User: The target is a DUF1566 domain-containing protein from Bacteroidota: MKLLLTITLIGASVCFVNAQHANRDQVKKMSDGKTWTTKNINIDLPGSFCYDSLPSNCVQHGRLYTWKAAMMVCGQLGEGWRLPTSDEWKTLAKHYGGIFDDSNDNGKAAYVALTDGGASQFNALLSGGRDLQGGYGRIDAHGFYWTATETNDSMAWFANFGKGRPALYLQNDGEKPRAFAVRCVK

The starting design is a 67-residue minibinder: MKKLIKNYYVEEDEIDDNAIIFEKDGKYYVDVEGEELPLDVPENVTEEEAKAAAKKAIKAYLKAKKK

This is the structural model for those sequences.
């Protein structure tokens, strides 16, 4: 009986070890009291892409997901993991001064704190996106992140880390077939 | 003061910025790279018409910037 239970536990442990899930070095309890992934998700499933179709870009930036794929991918990390809502992104940003149109500095401090190397250790990347025609653009200029908040049948909200000003934006006009990066929250 | 109309990322590769279309005192503008460019549009324009005017203004801005 004990040996049979040991074999069963070993089998279950092997299955969990082989799963691609968030580990302790890739998550952080953030200022909003929630746990966020601190690397872009890189799970290969239908509706996900590497920037320019180059595998090395997936190593560096994770994958870009259509909104439908983004809504499914966080569940692959295990129980409780999900795509953040636009309000959750807004709340995260508020600790660092807020987004473009709800802050005293047009979203600058939040951009600086939340992008790679910033004091928050959230490490958002400027990974660009995939457009409706399957072209890629905006790497090193914008970090686009899907939210779980739907705008209508064709659009959803997304976060935009824009280098130009710089600023952090939340926008409600993300066309769902576009592919953007993903962070998960629990 | 300023009423936000639309916030979109500029697809032209020369700009690492969002364009912000806003209304102030019945007139429309696009803010790009900190420059507030007036839009030559009537009152009560649609969002799409304002975006089209902003794209034209941004192209003129980029042409002037290359000089």
């Amino acid at each position: 009986m004990k040996l049979l239970l040991t074999i069963t536990l070993i089998g279950a442990s092997v299955c969990f070890v082989n799963a691609q899930h968030a580990n302790r070095d890739q998550v952080k309890k953030m200022s909003d009291g929630k746990t966020w992934t601190t690397k872009n998700i890189n799970i290969d499933l239908p509706g996900s892409f590497c920037y320019d179709s180059l595998p090395s870009n997936c190593v560096q930036h994770g994958r870009l997901y259509t909104w439908k794929a983004a809504m499914m991918v966080c569940g692959q990390l295990g129980e409780g993991w999900r795509l953040p809502t636009s309000d959750e992104w807004k709340t995260l940003a508020k600790h660092y001064g807020g987004i473009f149109d709800d802050s005293n500095d047009n979203g600058k401090a939040a951009y600086v704190a939340l992008t790679d190397g910033g004091a928050s250790q959230f490490n958002a990347l400027l990974s660009g996106g995939r457009d409706l025609q399957g072209g890629y653009g905006r790497i090193d200029a914008h970090g686009f992140y899907w939210t779980a908040t739907e705008t209508n049948d064709s659009m959803a909200w997304f976060a935009n880390f824009g280098k130009g000003r710089p600023a952090l934006y939340l926008q409600n006009d993300g066309e769902k077939p576009r592919a953007f990066a993903v962070r998960c929250v629990k | 003061m300023k009423k936000l109309i639309k916030n979109y990322y500029v697809e032209e590769d020369e700009i690492d910025d969002n364009a912000i279309i806003f209304e102030k005192d019945g007139k429309y503008y696009v803010d790009v790279e900190g420059e507030e460019l007036p839009l030559d549009v009537p009152e009560n324009v649609t969002e799409e018409e304002a975006k089209a005017a902003a794209k034209k203004a941004i192209k003129a801005y980029l042409k002037a910037k290359k000089k």

Where do they meet?

Expert: Every structure and binding verdict here is computed, not measured. The site spans target strands carrying His142, Asn160, Tyr169 and Gln171, and loops carrying Phe100, Asp101, Arg138, Gly164, Arg165 and Asp173. The binder mainly presents its first two strands. Residues numbered 100 or higher are always the target's; lower numbers are the binder's.

User: What does I20V+K55E do?

Expert: Ile20, in the second strand, rests against Phe100 and Arg165, while helical Lys55 has no lasting target contact. The variant outperforms the start in silico and becomes the incumbent. Val20 keeps both partners and adds Tyr169. The pose shifts: Lys2 and Leu4 reach Phe100, while Tyr9 loses Phe144 and Arg178. The smaller valine may fit the aromatic patch better, though neither substitution is tested alone.

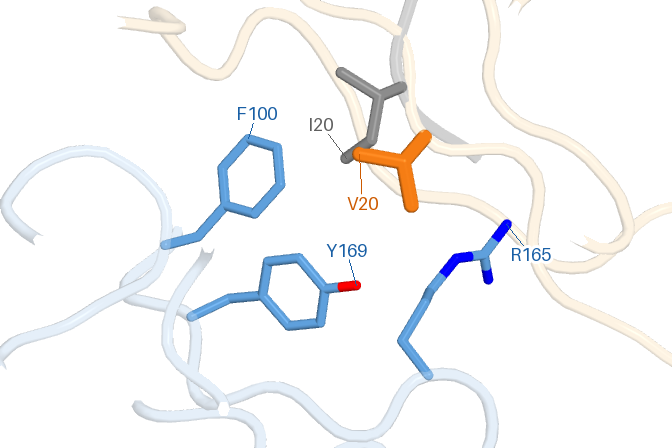
I20V beside Phe100, Arg165 and Tyr169, with the old side chain gray, the new one orange and target residues blue. Only one of the repeated predictions is pictured each time, with dashes for its possible hydrogen bonds; some don't hold up in repeat predictions, and the text doesn't count them.

User: And M1I+K2L?

Expert: In the N-terminal loop, Met1 touches Asp102 and Lys2 lies against Phe100. Predicted affinity falls sharply. The binder sits differently, and neither new residue holds a contact. Leucine may be a poor replacement for lysine's long, flexible chain, but Ile1 could also be responsible.

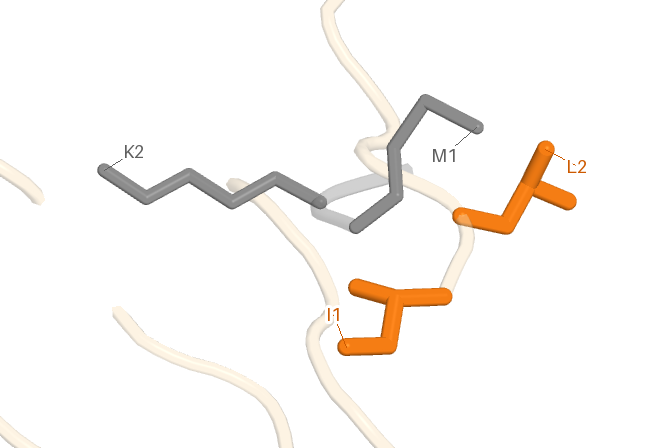
M1I+K2L, with the old binder superimposed on the new pose.

User: What about D17E+N18L?

Expert: In the second strand, Asp17 forms a salt bridge with Arg165. Asn18 hydrogen-bonds to Arg138 and His142 and has a backbone hydrogen bond with Arg165. The variant scores far below the incumbent, with no reliable placement. Leucine's side chain cannot hydrogen-bond, and the longer glutamate may misplace the charge.

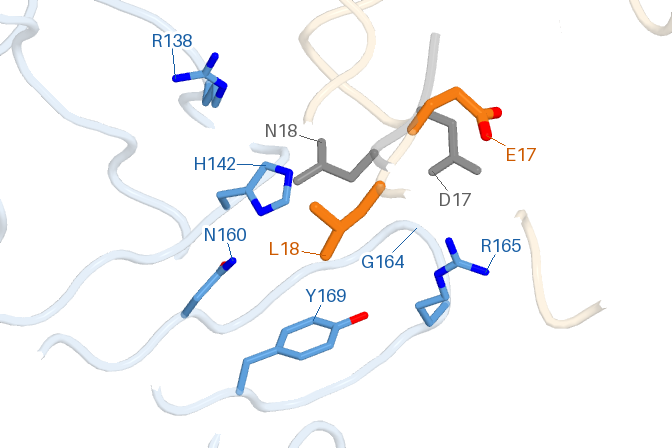
D17E+N18L near Arg138, His142 and Arg165.

User: How does N7Y+N18R fare?

Expert: Asn7, in the first strand, hydrogen-bonds to Gln171, and Asn18 to Arg138 and His142. The pair is predicted to be very harmful, leaving the docking uncertain. Both replacements are bulky, and Arg18 would bring positive charge close to two target arginines.

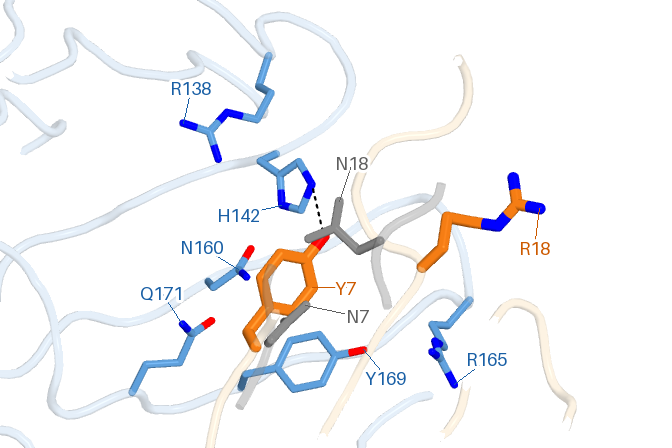
N7Y+N18R near Arg138, His142 and Gln171.

User: And Y9P?

Expert: Tyr9, in the first strand, leans on Arg138. Proline is predicted to diminish binding greatly, and no dependable pose emerges. It removes the ring and a backbone NH, so it probably both loses packing and disturbs the strand.

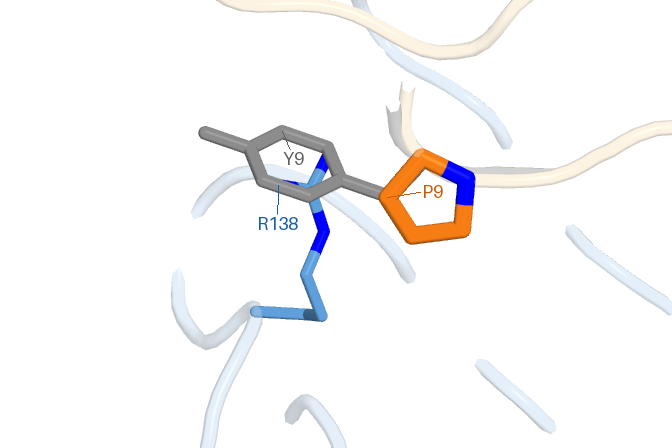
Y9P near Arg138, superimposed on the incumbent's pose.

User: What happens with L4F+N18T?

Expert: Leu4, in the first strand, packs against Phe100, Asp101 and Tyr169, with a backbone hydrogen bond to Asp101. Asn18 bonds to Arg138 and His142. The variant underperforms badly in silico, without a trustworthy pose. Phenylalanine may crowd the patch, or threonine may fall short of asparagine's partners.

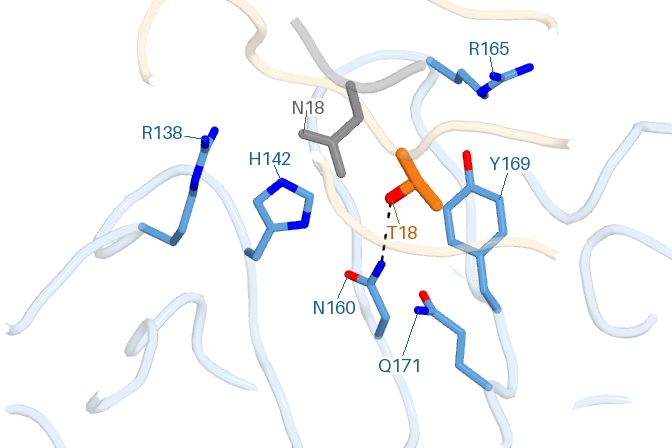
N18T near Arg138, His142 and Asn160.

User: What about K2H?

Expert: Lys2 lies against Phe100. Predicted affinity drops steeply, and the binder's position becomes unclear. This isolates position 2: lysine's reach or positive charge seems to matter, and histidine, like leucine, fully supplies neither.

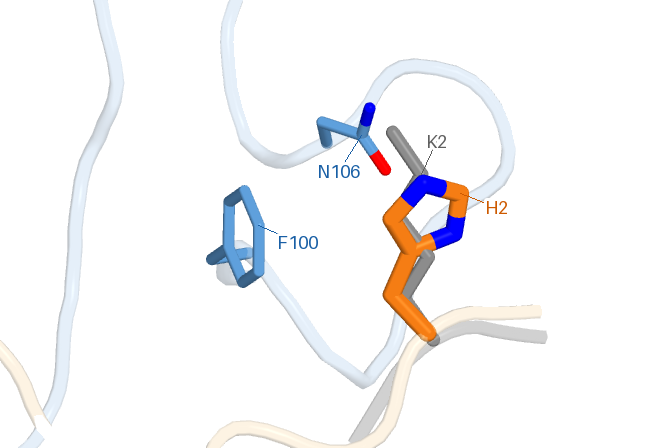
K2H near Phe100 and Asn106.

User: And L4P+N18D?

Expert: Leu4 sits on Phe100, Asp101 and Tyr169, while Asn18 bonds to Arg138 and His142. The variant scores far below the incumbent and has no convincing placement. Proline could disrupt the first strand and its backbone bond to Asp101, though this pair alone cannot assign the blame.

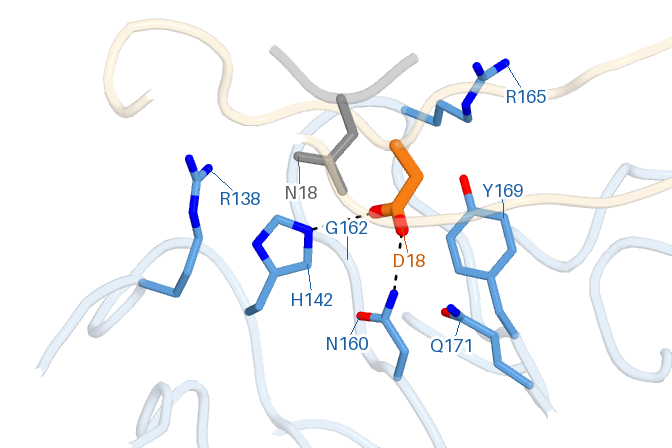
N18D near Arg138, His142 and Arg165.

User: What does N18D do alone?

Expert: It replaces the same amide facing Arg138 and His142. The substitution is predicted to boost binding and joins the incumbent. Asp18 forms a salt bridge with Arg138, hydrogen-bonds to His142 and Asn160, and keeps the backbone bond with Arg165. A negative charge in nearly the same shape likely suits this basic pocket. That points to proline as the problem in L4P+N18D.

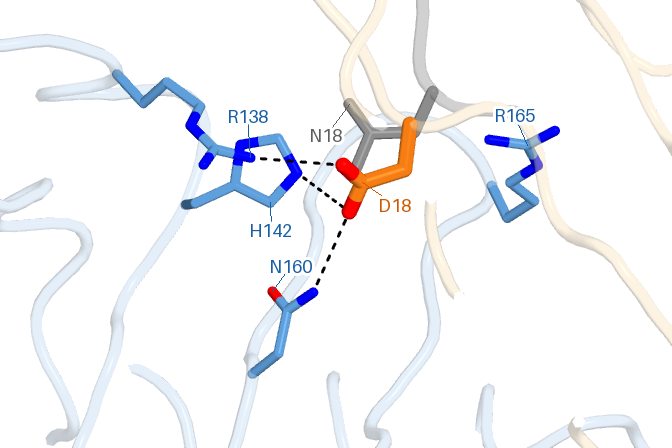
N18D among Arg138, His142, Asn160 and Arg165.

User: How about L4Y+K6E?

Expert: Leu4 covers Phe100 and Tyr169, and Lys6, on the same strand, pairs with Asp173. The combination is predicted to diminish binding severely, with no credible docking. Glu6 would face a like charge, and tyrosine may be too large for leucine's place.

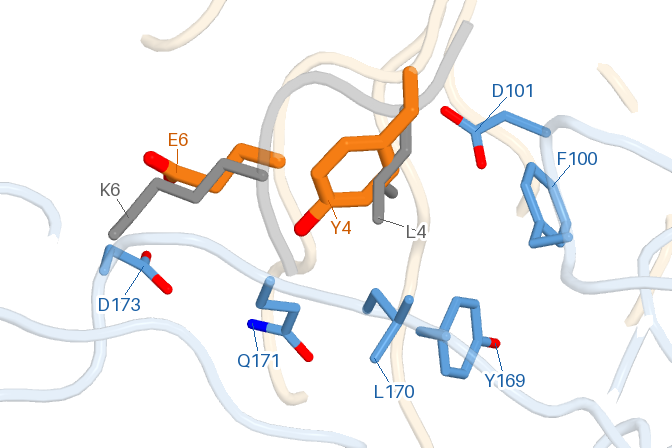
L4Y+K6E near Phe100, Tyr169 and Asp173.

User: And M1Q+K6R?

Expert: Met1 now only grazes Ser103 and Asn104, while Lys6 forms its salt bridge with Asp173. The variant underperforms by a wide margin in silico. Gln1 holds no contact, yet Arg6 keeps the bridge, and Tyr9 and Asp17 even gain contacts. These changes do not explain the loss.

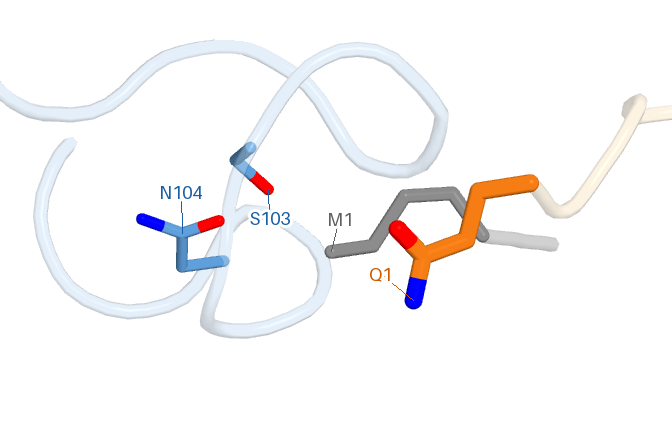
M1Q near Ser103 and Asn104.

User: What does D18H do?

Expert: Asp18 engages Arg138, His142 and Asn160. Histidine is predicted to be very harmful. It still bonds to His142 and keeps the backbone link with Arg165, but loses Arg138 and Asn160. The pocket apparently prefers a compact carboxylate to a larger, mostly neutral ring.

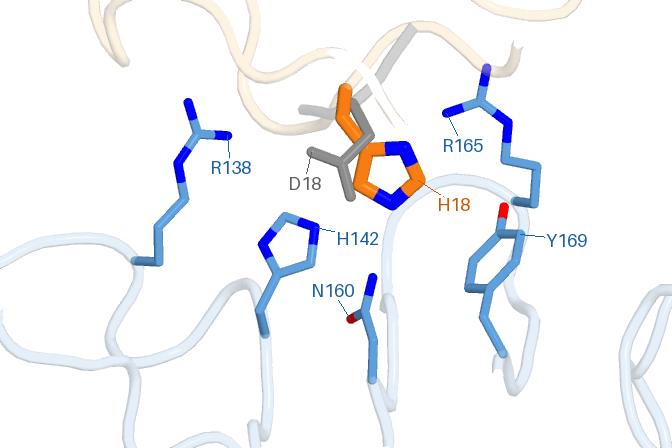
D18H among Arg138, His142 and Asn160.

User: What about L4E+D17L?

Expert: Leu4 packs on the aromatic patch beside Asp101, and Asp17 pairs with Arg165. Predicted affinity falls a long way, and the pose is unresolved. Glu4 would put an acid beside Asp101, while Leu17 cannot form a salt bridge. Either could account for it.

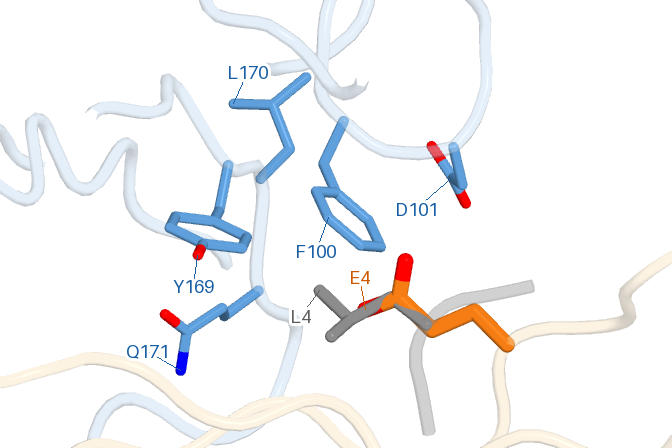
L4E near Phe100, Asp101 and Tyr169.

User: And E14G+V45A?

Expert: Glu14 and Val45 lie in loops, neither in steady contact with the target. The variant scores above the incumbent and replaces it. The new residues make no lasting contact either, but Tyr9 gains His142 and Asp17 gains Gly164. Asp18 keeps His142 and Asn160, although its Arg138 bridge no longer appears. Glycine might let the loop between the binding strands relax, but the effect seems indirect and cannot be assigned to either substitution.

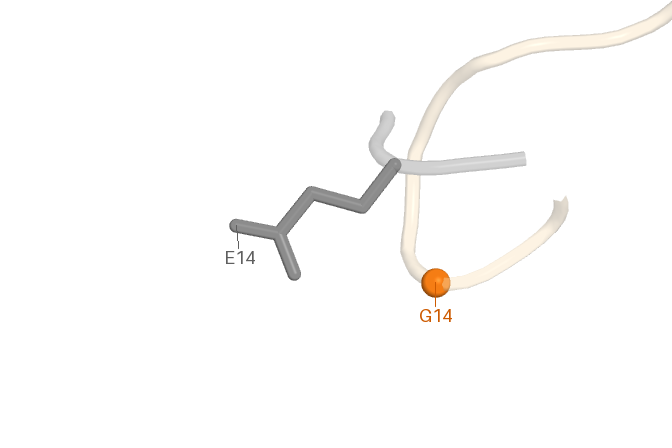
E14G, with no target residue close enough to draw.

User: How does Y9N+D31E fare?

Expert: Tyr9 rests on Arg138 and His142. Asp31, in the third strand, holds Arg165 through a salt bridge and a backbone hydrogen bond. The variant underperforms heavily in silico, and its placement is unreliable. Asparagine lacks tyrosine's broad face, and glutamate's extra length may spoil the pairing with Arg165.

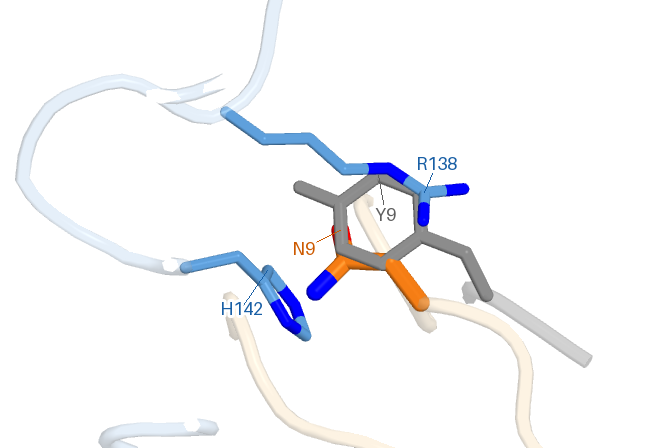
Y9N near Arg138 and His142.

User: And N7E+D18L?

Expert: Asn7 touches Tyr169 and bonds to Gln171, while Asp18 bonds to His142 and Asn160. The pair scores far below the incumbent, with no well-defined pose. Leucine would forfeit the side-chain hydrogen bonds at position 18, though Glu7 may contribute too.

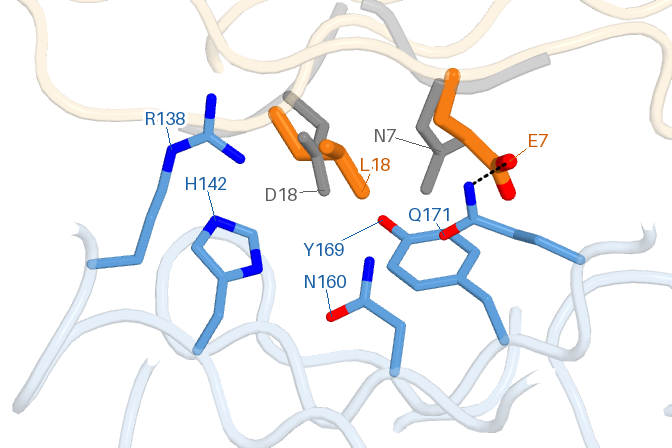
N7E+D18L near His142, Asn160 and Gln171.

User: Which design comes out best?

Expert: The one carrying E14G+N18D+I20V+V45A+K55E, which scores far above the start and has a confidently predicted interface: MKKLIKNYYVEEDGIDDDAVIFEKDGKYYVDVEGEELPLDVPENATEEEAKAAAEKAIKAYLKAKKK

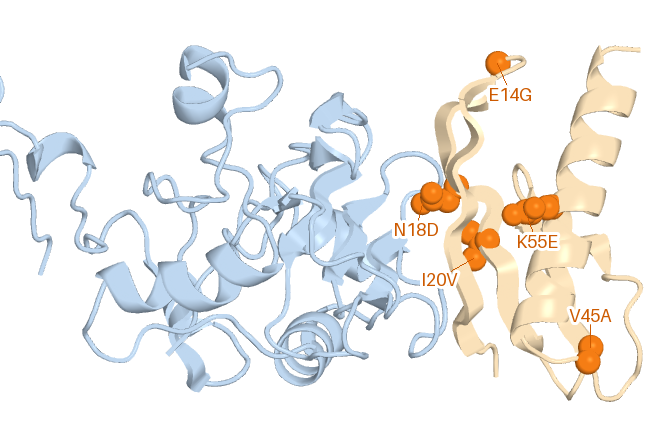
The final complex, with the target pale blue, the binder pale orange and substituted side chains as orange spheres.

User: What does this target want from a binder?

Expert: The predictions favor compact acids facing its basic region: Asp18 at His142 and Asn160, near Arg138, with Asp17 and Asp31 holding Arg165. Aspartate at position 18 is the only gain traced to a single substitution.

They also favor nonpolar packing around Phe100 and Tyr169, supplied by Leu4, Val20 and Phe22, with Lys2's long chain against Phe100. Along the first strand, Lys6 offers a positive charge to Asp173, Asn7 a small amide to Gln171, and Tyr9 an aromatic face to Arg138 and His142.

They disfavor proline in the first strand and histidine at position 2 or 18. Bulky or acidic residues at position 4, nonpolar ones at 17 or 18, and an acid facing Asp173 also look risky, although that evidence comes only from paired substitutions. Even conservative changes at the interface deserve caution, since keeping a salt bridge does not guarantee keeping the predicted affinity.